A nanobody against an anti-sigma factor antagonist from Alteromonadales, residue by residue

The target is an anti-sigma B factor antagonist from Alteromonadales, possibly one domain of a longer protein. Proteins of this family help control bacterial transcription by binding the anti-sigma factors that hold sigma factors in check. Every structure and every effect on binding described here was computed; none was measured.

The target sequence: MNTESEKHTVLTPENLTIYEALEIQVLFATALTQHQKIEVNLSQVTEIDCAGLQLMVALKRDALKQKKSMIYTAHSREVIALLALFNMTQFFGDPVVL

The binder is a nanobody, a single antibody domain that touches its target mostly through three loops, CDR1, CDR2 and CDR3. Residues of both chains are counted sequentially along the sequences shown, not by an antibody scheme.

The starting nanobody: QVQLVESGGGLVQAGGSLRLSCAVSGRTYSTGIIGWFRQAPGKEREFVATIYWGGGSTLYADSVKGRFTISRDTAKNMVFLQMNSLKIEDTALYYCAVSLISIDNDPFIEEYAAYWGQGTQVTVSS

Structure prediction before any mutation:
């Protein structure tokens, strides 16, 4: 099994907001050039806004366009609350554990 | 826009202790993941420890677990690295850095670092 099919876990910073979104998007674009399967661990997220949610949508879409796997895991309470506010808890297809 | 200044390096005997400091100034709200890296002469720079600014969660390289402790003072915008039971192989230039993401606790986290300090030298003698 080659290393490109191995899952790689990425931890985000605590803030997933308008102030971080563009730079994080660039960094994930870099990670997607190097890896086929990325697990995005959201356990450290303490602040998220609509720009952060839009980032999550964009990253998932970018991975799909490249026929790569990106899944969100370990959603923090703050992420869960924002997803619920927008009725998007099931939108990404990744399990959300309360 | 973010400035990082390391201090506290020096010469210390093996088995001794040293405390490094990293002063973070500028726009600190963008510094969600702060870490220490080190580079020994003739070697590539390697990950040492990371702390999440908001939550305080920590991560350590296997080579320093149990000996080094990373901490922060959010009121003073300071990050610290307490180094105990120092070994000769801990001799290196130590850097403070801000990282926006971390992959698999991979020592190549520096590829994702946005800001770096100038480094502070730690020399461990026998």
């Amino acid at each position: 099994m080659n290393t490109e099919s191995e899952k790689h876990t990425v931890l985000t910073p605590e803030n997933l907001t308008i102030y971080e979104a563009l730079e994080i998007q660039v960094l994930f674009a870099t990670a997607l050039t190097q890896h086929q399967k990325i697990e995005v661990n959201l356990s450290q997220v303490t602040e998220i806004d609509c720009a952060g949610l839009q980032l999550m949508v964009a990253l998932k879409r970018d991975a799909l366009k490249q026929k790569k796997s990106m899944i969100y895991t370990a959603h923090s309470r703050e992420v869960i609350a924002l997803l619920a506010l927008f009725n998007m808890t099931q939108f990404f297809g990744d399990p959300v554990v309360l | 826009q973010v400035q990082l200044v390391e201090s506290g390096g020096g010469l210390v005997q093996a088995g001794g202790s040293l405390r490094l400091s990293c002063a973070v100034s500028g726009r600190t709200y963008s510094t969600g993941i702060i870490g220490w890296f080190r580079q020994a002469p003739g070697k590539e720079r390697e990950f040492v420890a990371t702390i999440y600014w908001g939550g305080g969660s920590t991560l350590y390289a296997d080579s320093v677990k149990g000996r080094f402790t990373i901490s922060r003072d959010t009121a003073k915008n300071m990050v610290f690295l307490q180094m105990n039971s120092l070994k000769i192989e801990d001799t290196a230039l130590y850097y403070c850095a801000v990282s926006l993401i971390s992959i698999d606790n991979d020592p190549f986290i520096e590829e994702y670092a946005a800001y770096w300090g100038q480094g502070t030298q730690v020399t461990v003698s026998s």

The site on the target combines a short strand (His8, Thr9, Val10), the loop after it (Leu11 to Asn15), and a helix that presents Glu23, Ile24, Leu27, Phe28, Thr30, Ala31 and Gln34. Glu20, His35, Thr46 and Glu47 lie in nearby loops. The surface is thus mixed: a greasy strip made by Val10, Leu11, Ile24, Leu27 and Phe28, with acids at Glu14, Glu20, Glu23 and Glu47 around it.

In the starting model, CDR3 did most of the work. The binder's Leu100 lay against Glu23, Ile101 against Val10 and Leu27, and Ile103 against Val10. Ser102 and Asp104 paired backbone to backbone with the target's Leu11 and Thr9, and Asp104 also hydrogen-bonded His8 and the backbone of Thr9. Glu111 hydrogen-bonded Gln34, and Tyr112 covered Leu27, Thr30 and Ala31. From CDR2, Tyr52 rested on Glu14. CDR1 made no firm contact.

The first round made two substitutions in CDR3, L100F and D104I. The pair was predicted to bind worse than the start, which remained the running best. The old Leu100 had packed on Glu23, while Asp104 had held His8 and Thr9 through hydrogen bonds. The model could not place the new phenylalanine and isoleucine with confidence. Isoleucine's side chain cannot form hydrogen bonds, which may account for part of the loss, but the two changes were not separated.

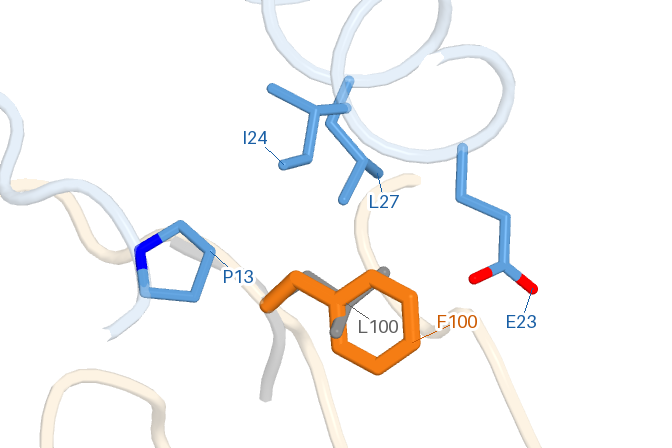
The L100F substitution, with the old side chain in gray, the new one in orange, and the target's Pro13, Glu23, Ile24 and Leu27 in blue. Each close-up shows one of several predicted models, with close polar atoms joined by dashes; only those that persist from model to model count as bonds in the text.

Next came a single substitution, I103M, again in CDR3. It ranked worse in silico and was dropped. Ile103 had packed on the target's Val10, and the methionine had no reliable placement. Both side chains are greasy and similar in size, so the contacts do not explain the result.

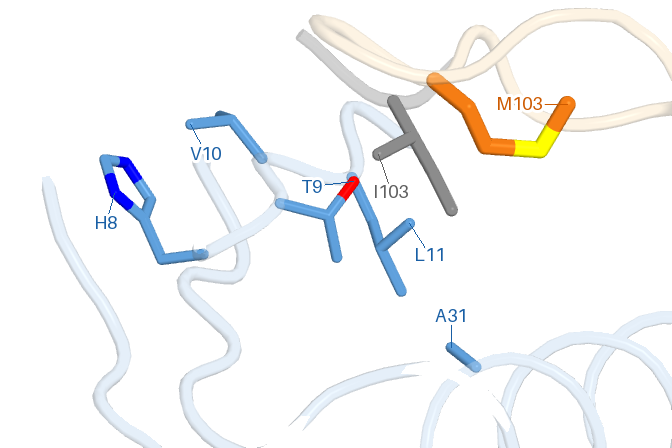
I103M beside the target's His8, Thr9, Val10, Leu11 and Ala31.

The third round joined G32V in CDR1 to S102A in CDR3. Predicted affinity increased, and both substitutions were carried forward. Gly32 had scarcely met Glu14, whereas Val32 packed against it. Position 102 kept its backbone pairing with the target, though the partner moved from Leu11 to Thr12, which Ala102 also packed on. The whole binder shifted, and Ser30 now hydrogen-bonded and packed on Glu20 while Ala114 reached Glu23. Valine offers a greasy side chain where glycine has none, a plausible source of some of the gain, though the share of each change is unknown.

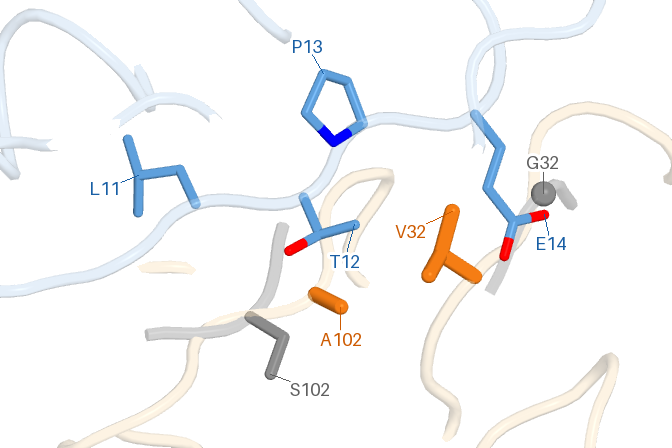
S102A and G32V with the target's Leu11, Thr12, Pro13 and Glu14.

S99L and N105H, both in CDR3, followed together. The result was a large predicted loss, and neither was kept. Ser99 had only grazed the target's Leu27, and Asn105 had no lasting partner. The variant yielded no trustworthy placement, and such slight earlier contacts do not explain so large a drop.

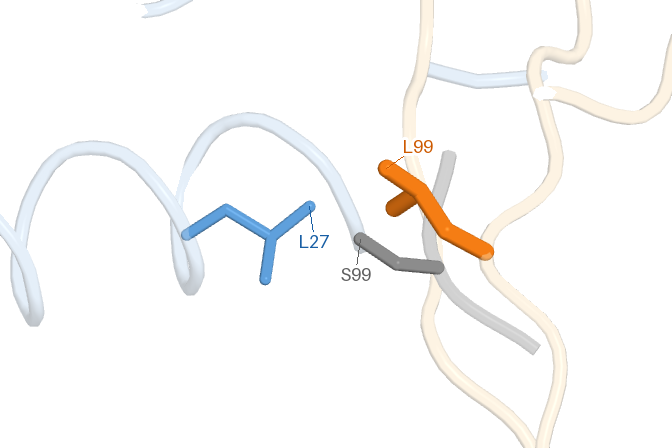
S99L, laid onto the earlier design's pose, near the target's Leu27.

Two other CDR3 positions changed in the following round, A102D and Y115F. This variant was predicted to bind far worse, so the running best stood. Ala102 had paired with Thr12 through the backbone and packed on it; Tyr115 had hydrogen-bonded and packed on Glu23. Neither replacement could be positioned with confidence. Phenylalanine lacks the tyrosine hydroxyl and cannot hydrogen-bond Glu23 through its side chain, which may have contributed, but the aspartate could equally be to blame.

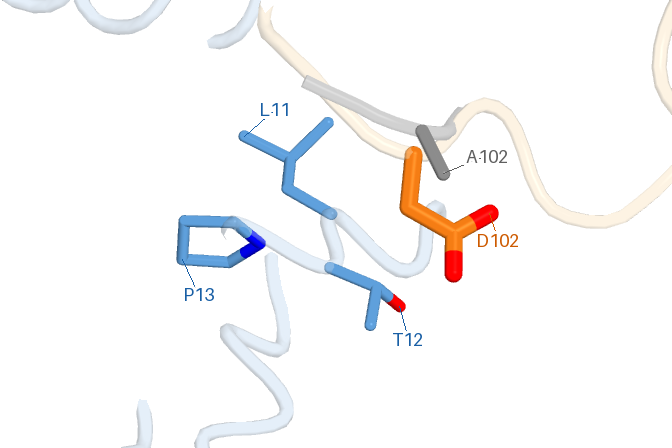
A102D, laid onto the earlier design's pose, with the target's Leu11, Thr12 and Pro13.

R27I then changed one residue in CDR1. Alone, it brought a large predicted loss and was not adopted. Arg27 had packed on the target's Tyr19, and the model gave no dependable position for Ile27. One packing contact seems too little to account for the size of the effect, so the cause remains open.

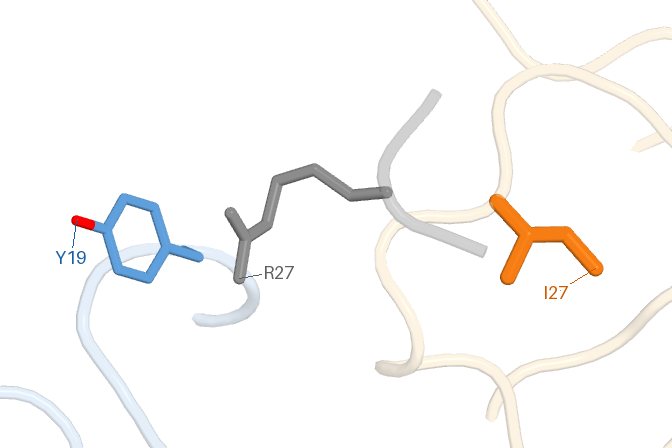
R27I beside the target's Tyr19.

V32A in CDR1 and I103V in CDR3 were made together next. The double variant underperformed the running best in silico, and Val32 and Ile103 stayed. They had packed on Glu14 and Leu11 respectively, and their replacements were left without a clear placement. Both new side chains are smaller, so the likely cost is lost greasy surface, though which position mattered more cannot be told.

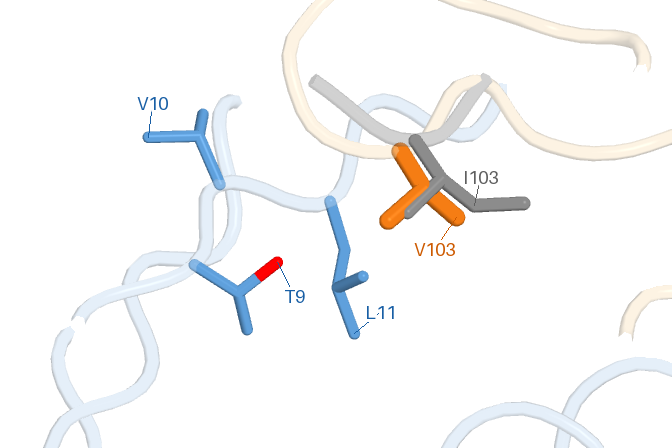
I103V with the target's Thr9, Val10 and Leu11.

Position 32 changed again in the round after, this time as V32L, alongside Y115F. Predicted affinity decreased sharply, and the running best was unchanged. Val32 had packed on Glu14, and Tyr115 had both packed on and hydrogen-bonded Glu23. No confident arrangement emerged for either new residue. The missing hydroxyl at 115 is again a reasonable suspect, but the leucine at 32 was never tested by itself.

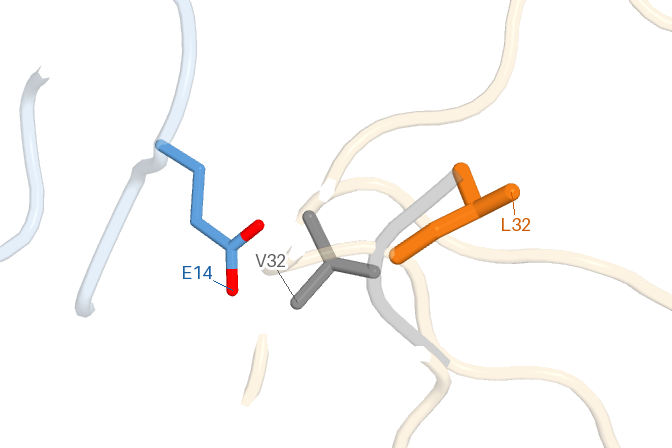
V32L, laid onto the earlier design's pose, near the target's Glu14.

D106Y and Y112H were the next pair in CDR3. They ranked far worse than the running best and were discarded. Asp106 had only brushed Thr9 and His35, while Tyr112 had lain across Leu27, Thr30 and Ala31 and hydrogen-bonded Gln34. The model could not settle the new side chains. Histidine is a smaller ring than tyrosine and would probably cover less of the helix, although the change at 106 may also have done harm.

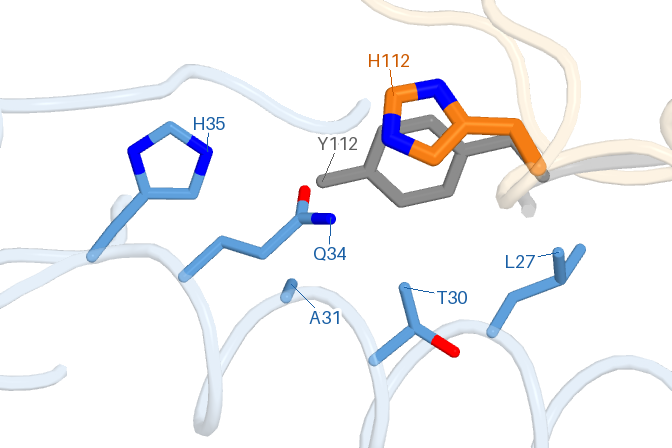
Y112H, laid onto the earlier design's pose, with the target's Leu27, Thr30, Ala31, Gln34 and His35.

The next round made one substitution, D104S in CDR3. It was predicted to bind better and became part of the running best. Asp104 had by then only a backbone pairing with Val10. Ser104 paired with Thr9 instead, hydrogen-bonded that residue's backbone through its side chain, and packed on it. The binder shifted once more: Arg27 formed a salt bridge with Glu20, Val32 moved from Glu14 to Pro13, and Leu100 reached Ile24, while Tyr29 lost a backbone hydrogen bond to Asn15 and Ile101 lost Leu11. Serine is small and still able to hydrogen-bond, which probably suits a tight spot against the strand.

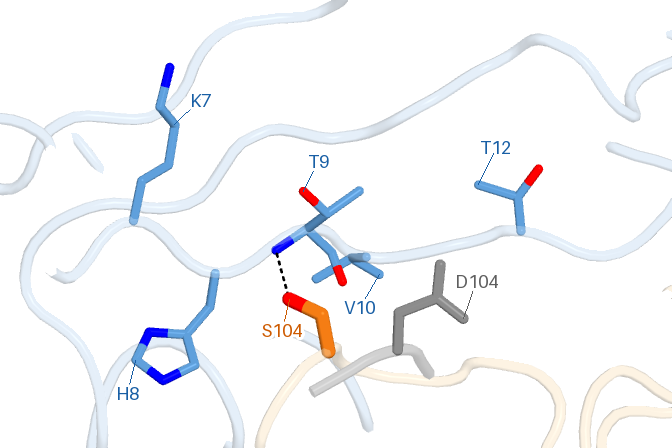
D104S with the target's Lys7, His8, Thr9, Val10 and Thr12.

T31I in CDR1 and N105G in CDR3 were then introduced together. The pair gave a large predicted gain, and both were retained. Yet neither new residue held a steady contact with the target, and the old ones had done little more, Asn105 merely skimming Lys7 and His8. Elsewhere Ser104 began to pack on Leu11 but gave up its hydrogen bond to the backbone of Thr9, and Asp106 lost one to His35. The contacts do not explain the improvement, nor do they show which substitution brought it.

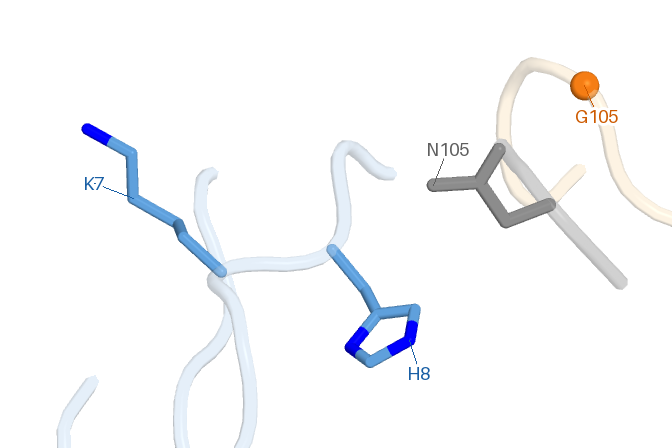
N105G near the target's Lys7 and His8.

Three substitutions came next: S30A and V32P in CDR1, and Y112G in CDR3. Together they were predicted to bind far worse, and all three were rejected. Ser30 had hydrogen-bonded and packed on Glu20, Val32 had rested on Thr12 and Pro13, and Tyr112 had covered Thr30 and Ala31. None of the replacements could be placed reliably. Glycine has no side chain with which to cover the helix, a likely part of the loss, but the other two changes cloud the picture.

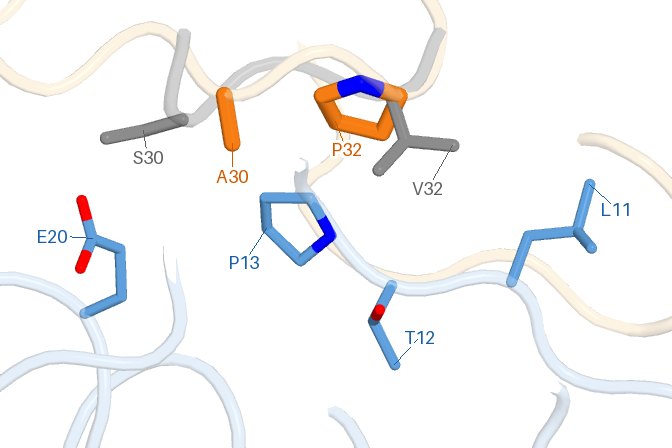
S30A and V32P, laid onto the earlier design's pose, with the target's Leu11, Thr12, Pro13 and Glu20.

Y112N tested position 112 without companions. It ranked worse, and the tyrosine was kept. The packing on Thr30 and Ala31 thinned to light touches on Leu27, Thr30, Ala31 and Gln34. Ile101 gained Ile24 and Ile103 gained His35, but Ser30 no longer packed on Glu20, nor Ser104 on Leu11. Asparagine is smaller and has no aromatic ring, so weaker cover over the helix is the natural inference.

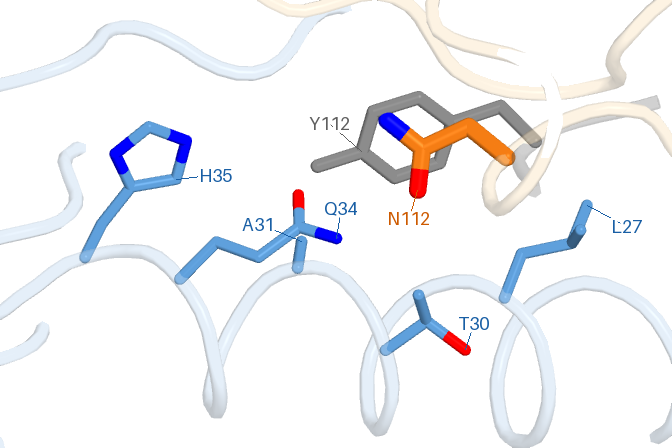
Y112N with the target's Leu27, Thr30, Ala31, Gln34 and His35.

S30P in CDR1 was combined with S104I in CDR3. The combination was a predicted loss, leaving the running best as it was. Pro30 packed on Pro13 and Glu20 but no longer hydrogen-bonded Glu20. Ile104 kept the backbone pairing with Thr9 and the packing on Thr9 and Leu11 that Ser104 had made. Ile101 gained Phe28 and Ile103 gained Val10, while Val32 lost Thr12 and Leu100 lost Glu20. Proline's side chain cannot hydrogen-bond the acid, which may explain some of the deficit; the effect of the isoleucine cannot be separated out.

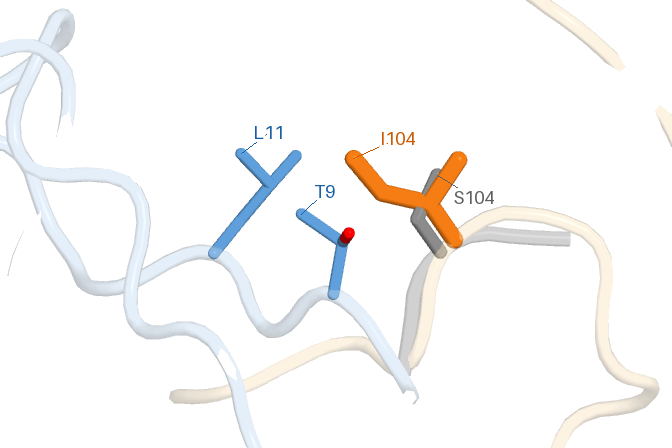
S104I beside the target's Thr9 and Leu11.

The following round changed three residues at once: R27S and Y29R in CDR1, and Y115H in CDR3. The trio outperformed the running best in silico, and all three were carried forward. Tyr29 had only skirted Pro13, Glu14 and Asn15. Arg29 paired through its backbone with Glu14 and Asn15, packed on both, formed salt bridges with Glu14 and Glu47, and hydrogen-bonded Asn15 and Thr46. Ser27 gave up Arg27's packing on Tyr19 for a faint touch on Asn15, and His115 kept the hydrogen bond to Glu23 without the packing. Val32 also gained Leu11, and Ile101 gained Ile24. A positive charge between two acids is a sensible source for the gain, though the three changes were not tested apart.

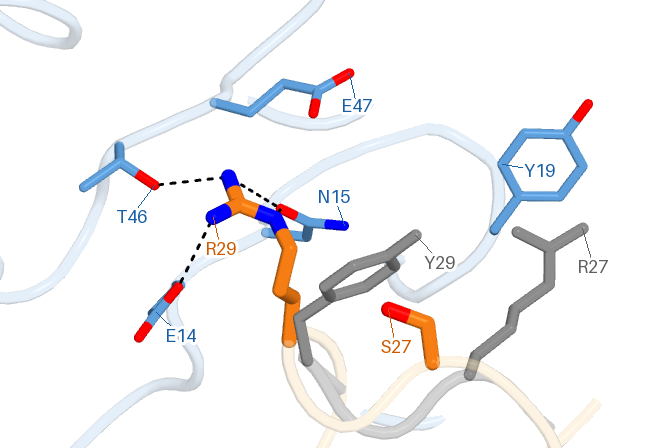
Y29R and R27S with the target's Glu14, Asn15, Tyr19, Thr46 and Glu47.

S27N and I31T in CDR1 then accompanied L100I in CDR3. Predicted affinity fell by a large margin, and none was kept. Asn27 had no firm partner, and Thr31 only a glancing one in Glu14. Leu100 had packed on Glu20, Glu23, Ile24 and Leu27; Ile100 held only the two acids. The binder moved, and Arg29 lost its backbone pairing, packing and salt bridge with Glu14, while Val32 gained Glu14 and Ile101 gained Leu11 and Pro13. Losing a charge pair could well be costly, but which substitution set off the shift is unclear.

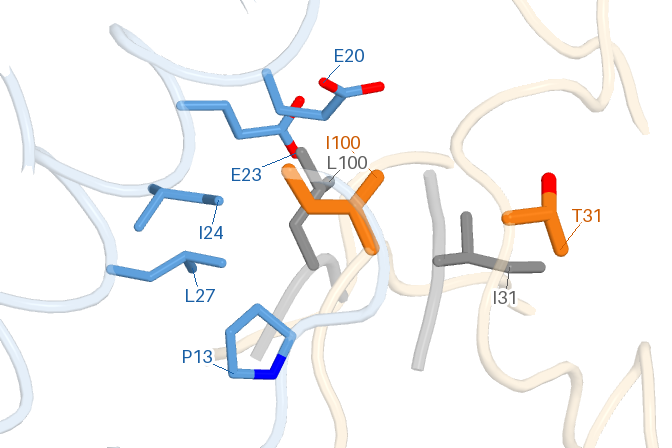
L100I and I31T with the target's Pro13, Glu20, Glu23, Ile24 and Leu27.

R29N in CDR1 was next joined by A102W and H115K in CDR3. This triple variant was predicted to bind worse, and the running best held. Asn29 kept the backbone pairing with Glu14 and Asn15 and still packed on Asn15, but both salt bridges were gone. Trp102 retained the pairing with Leu11 and added packing on it, whereas Lys115 lost the hydrogen bond to Glu23. Leu100 exchanged Leu27 for Pro13, Ile103 gained His35, Ile101 lost Ile24, and Ser104 lost Leu11. Neutral asparagine cannot replace arginine's charge beside Glu14 and Glu47, a likely but unisolated cause.

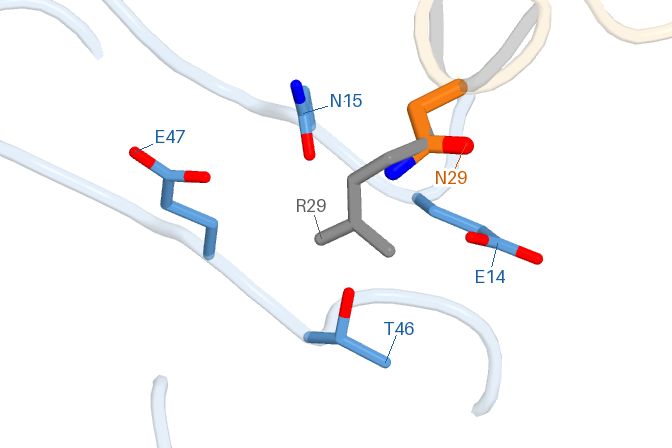
R29N with the target's Glu14, Asn15, Thr46 and Glu47.

L100F returned, now as a lone substitution. It ranked far worse, and Leu100 remained. The phenylalanine packed on Glu23 and Leu27 but no longer on Glu20 or Ile24. Ile101 traded Ile24 for Phe28, Ile103 gained Val10, Val32 lost Leu11, and Arg29 lost its backbone pairing with Asn15. The bulkier ring probably fits less well in the space leucine had filled.

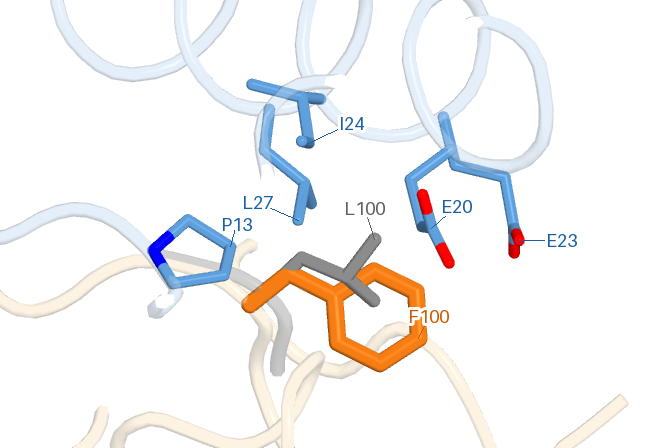
L100F with the target's Pro13, Glu20, Glu23, Ile24 and Leu27.

S30D in CDR1 and A102V in CDR3 were made together. They produced a large predicted loss, and neither was adopted. Asp30 hydrogen-bonded Asn15 and still packed on Glu20, but now set a negative charge close to that acid. Val102 kept the backbone pairing with Leu11 and packed on it. Arg29 lost its backbone pairing with Glu14 and Asn15 and its packing on Glu14. Repulsion between Asp30 and Glu20 is the simplest explanation, though the valine was not cleared of blame.

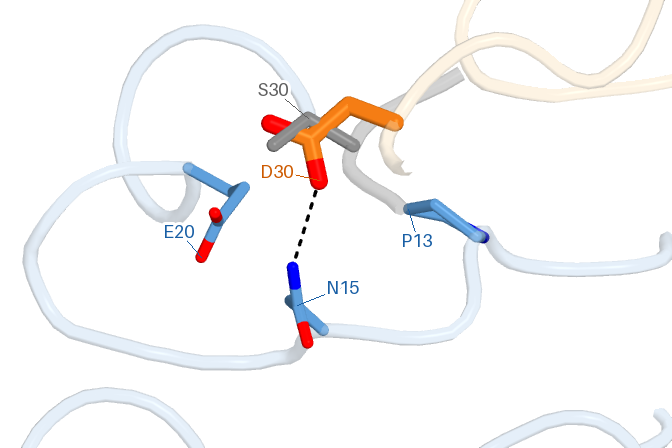
S30D with the target's Pro13, Asn15 and Glu20.

The best design overall was therefore the one that took up R27S, Y29R and Y115H, on top of G32V, S102A, D104S, T31I and N105G. It was predicted to bind far better than the start, with a confidently modelled interface.

The best design's sequence: QVQLVESGGGLVQAGGSLRLSCAVSGSTRSIVIIGWFRQAPGKEREFVATIYWGGGSTLYADSVKGRFTISRDTAKNMVFLQMNSLKIEDTALYYCAVSLIAISGDPFIEEYAAHWGQGTQVTVSS

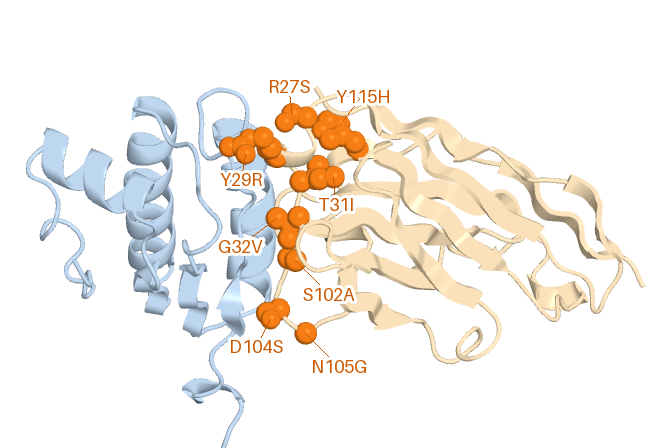
The whole final complex, with the target in pale blue, the binder in pale orange, and the side chains that differ from the start as orange spheres.

What the predictions favor is a binder that matches this site's mixture of grease and acid. In CDR3, position 100 calls for leucine, set against Ile24 and Leu27 between Glu20 and Glu23; phenylalanine alone cost a great deal, and isoleucine fared badly in company. Position 103 favors isoleucine over methionine, and probably over valine. Position 112 wants tyrosine lying across Thr30 and Ala31, since asparagine alone was worse and histidine and glycine failed in combinations. Position 104, against Thr9, favors a small polar serine over aspartate, with isoleucine doubtful. Alanine at 102 leaves the backbone pairing in place; aspartate, tryptophan and valine there all appeared only in losing combinations.

Around the edge, the acids reward the right partners. Arginine at 29 looks well suited to Glu14 and Glu47, and serine at 30 to Glu20, where added negative charge is best avoided. Position 115 seems to need a side chain that can hydrogen-bond Glu23, as tyrosine and histidine did and phenylalanine cannot. Valine at 32 suits the stretch from Leu11 to Pro13 better than the alanine, leucine or proline variants, though each of those came with other changes. Isoleucine at 31 and glycine at 105 belong to the best design for reasons the contacts do not reveal, so they are better kept than generalized.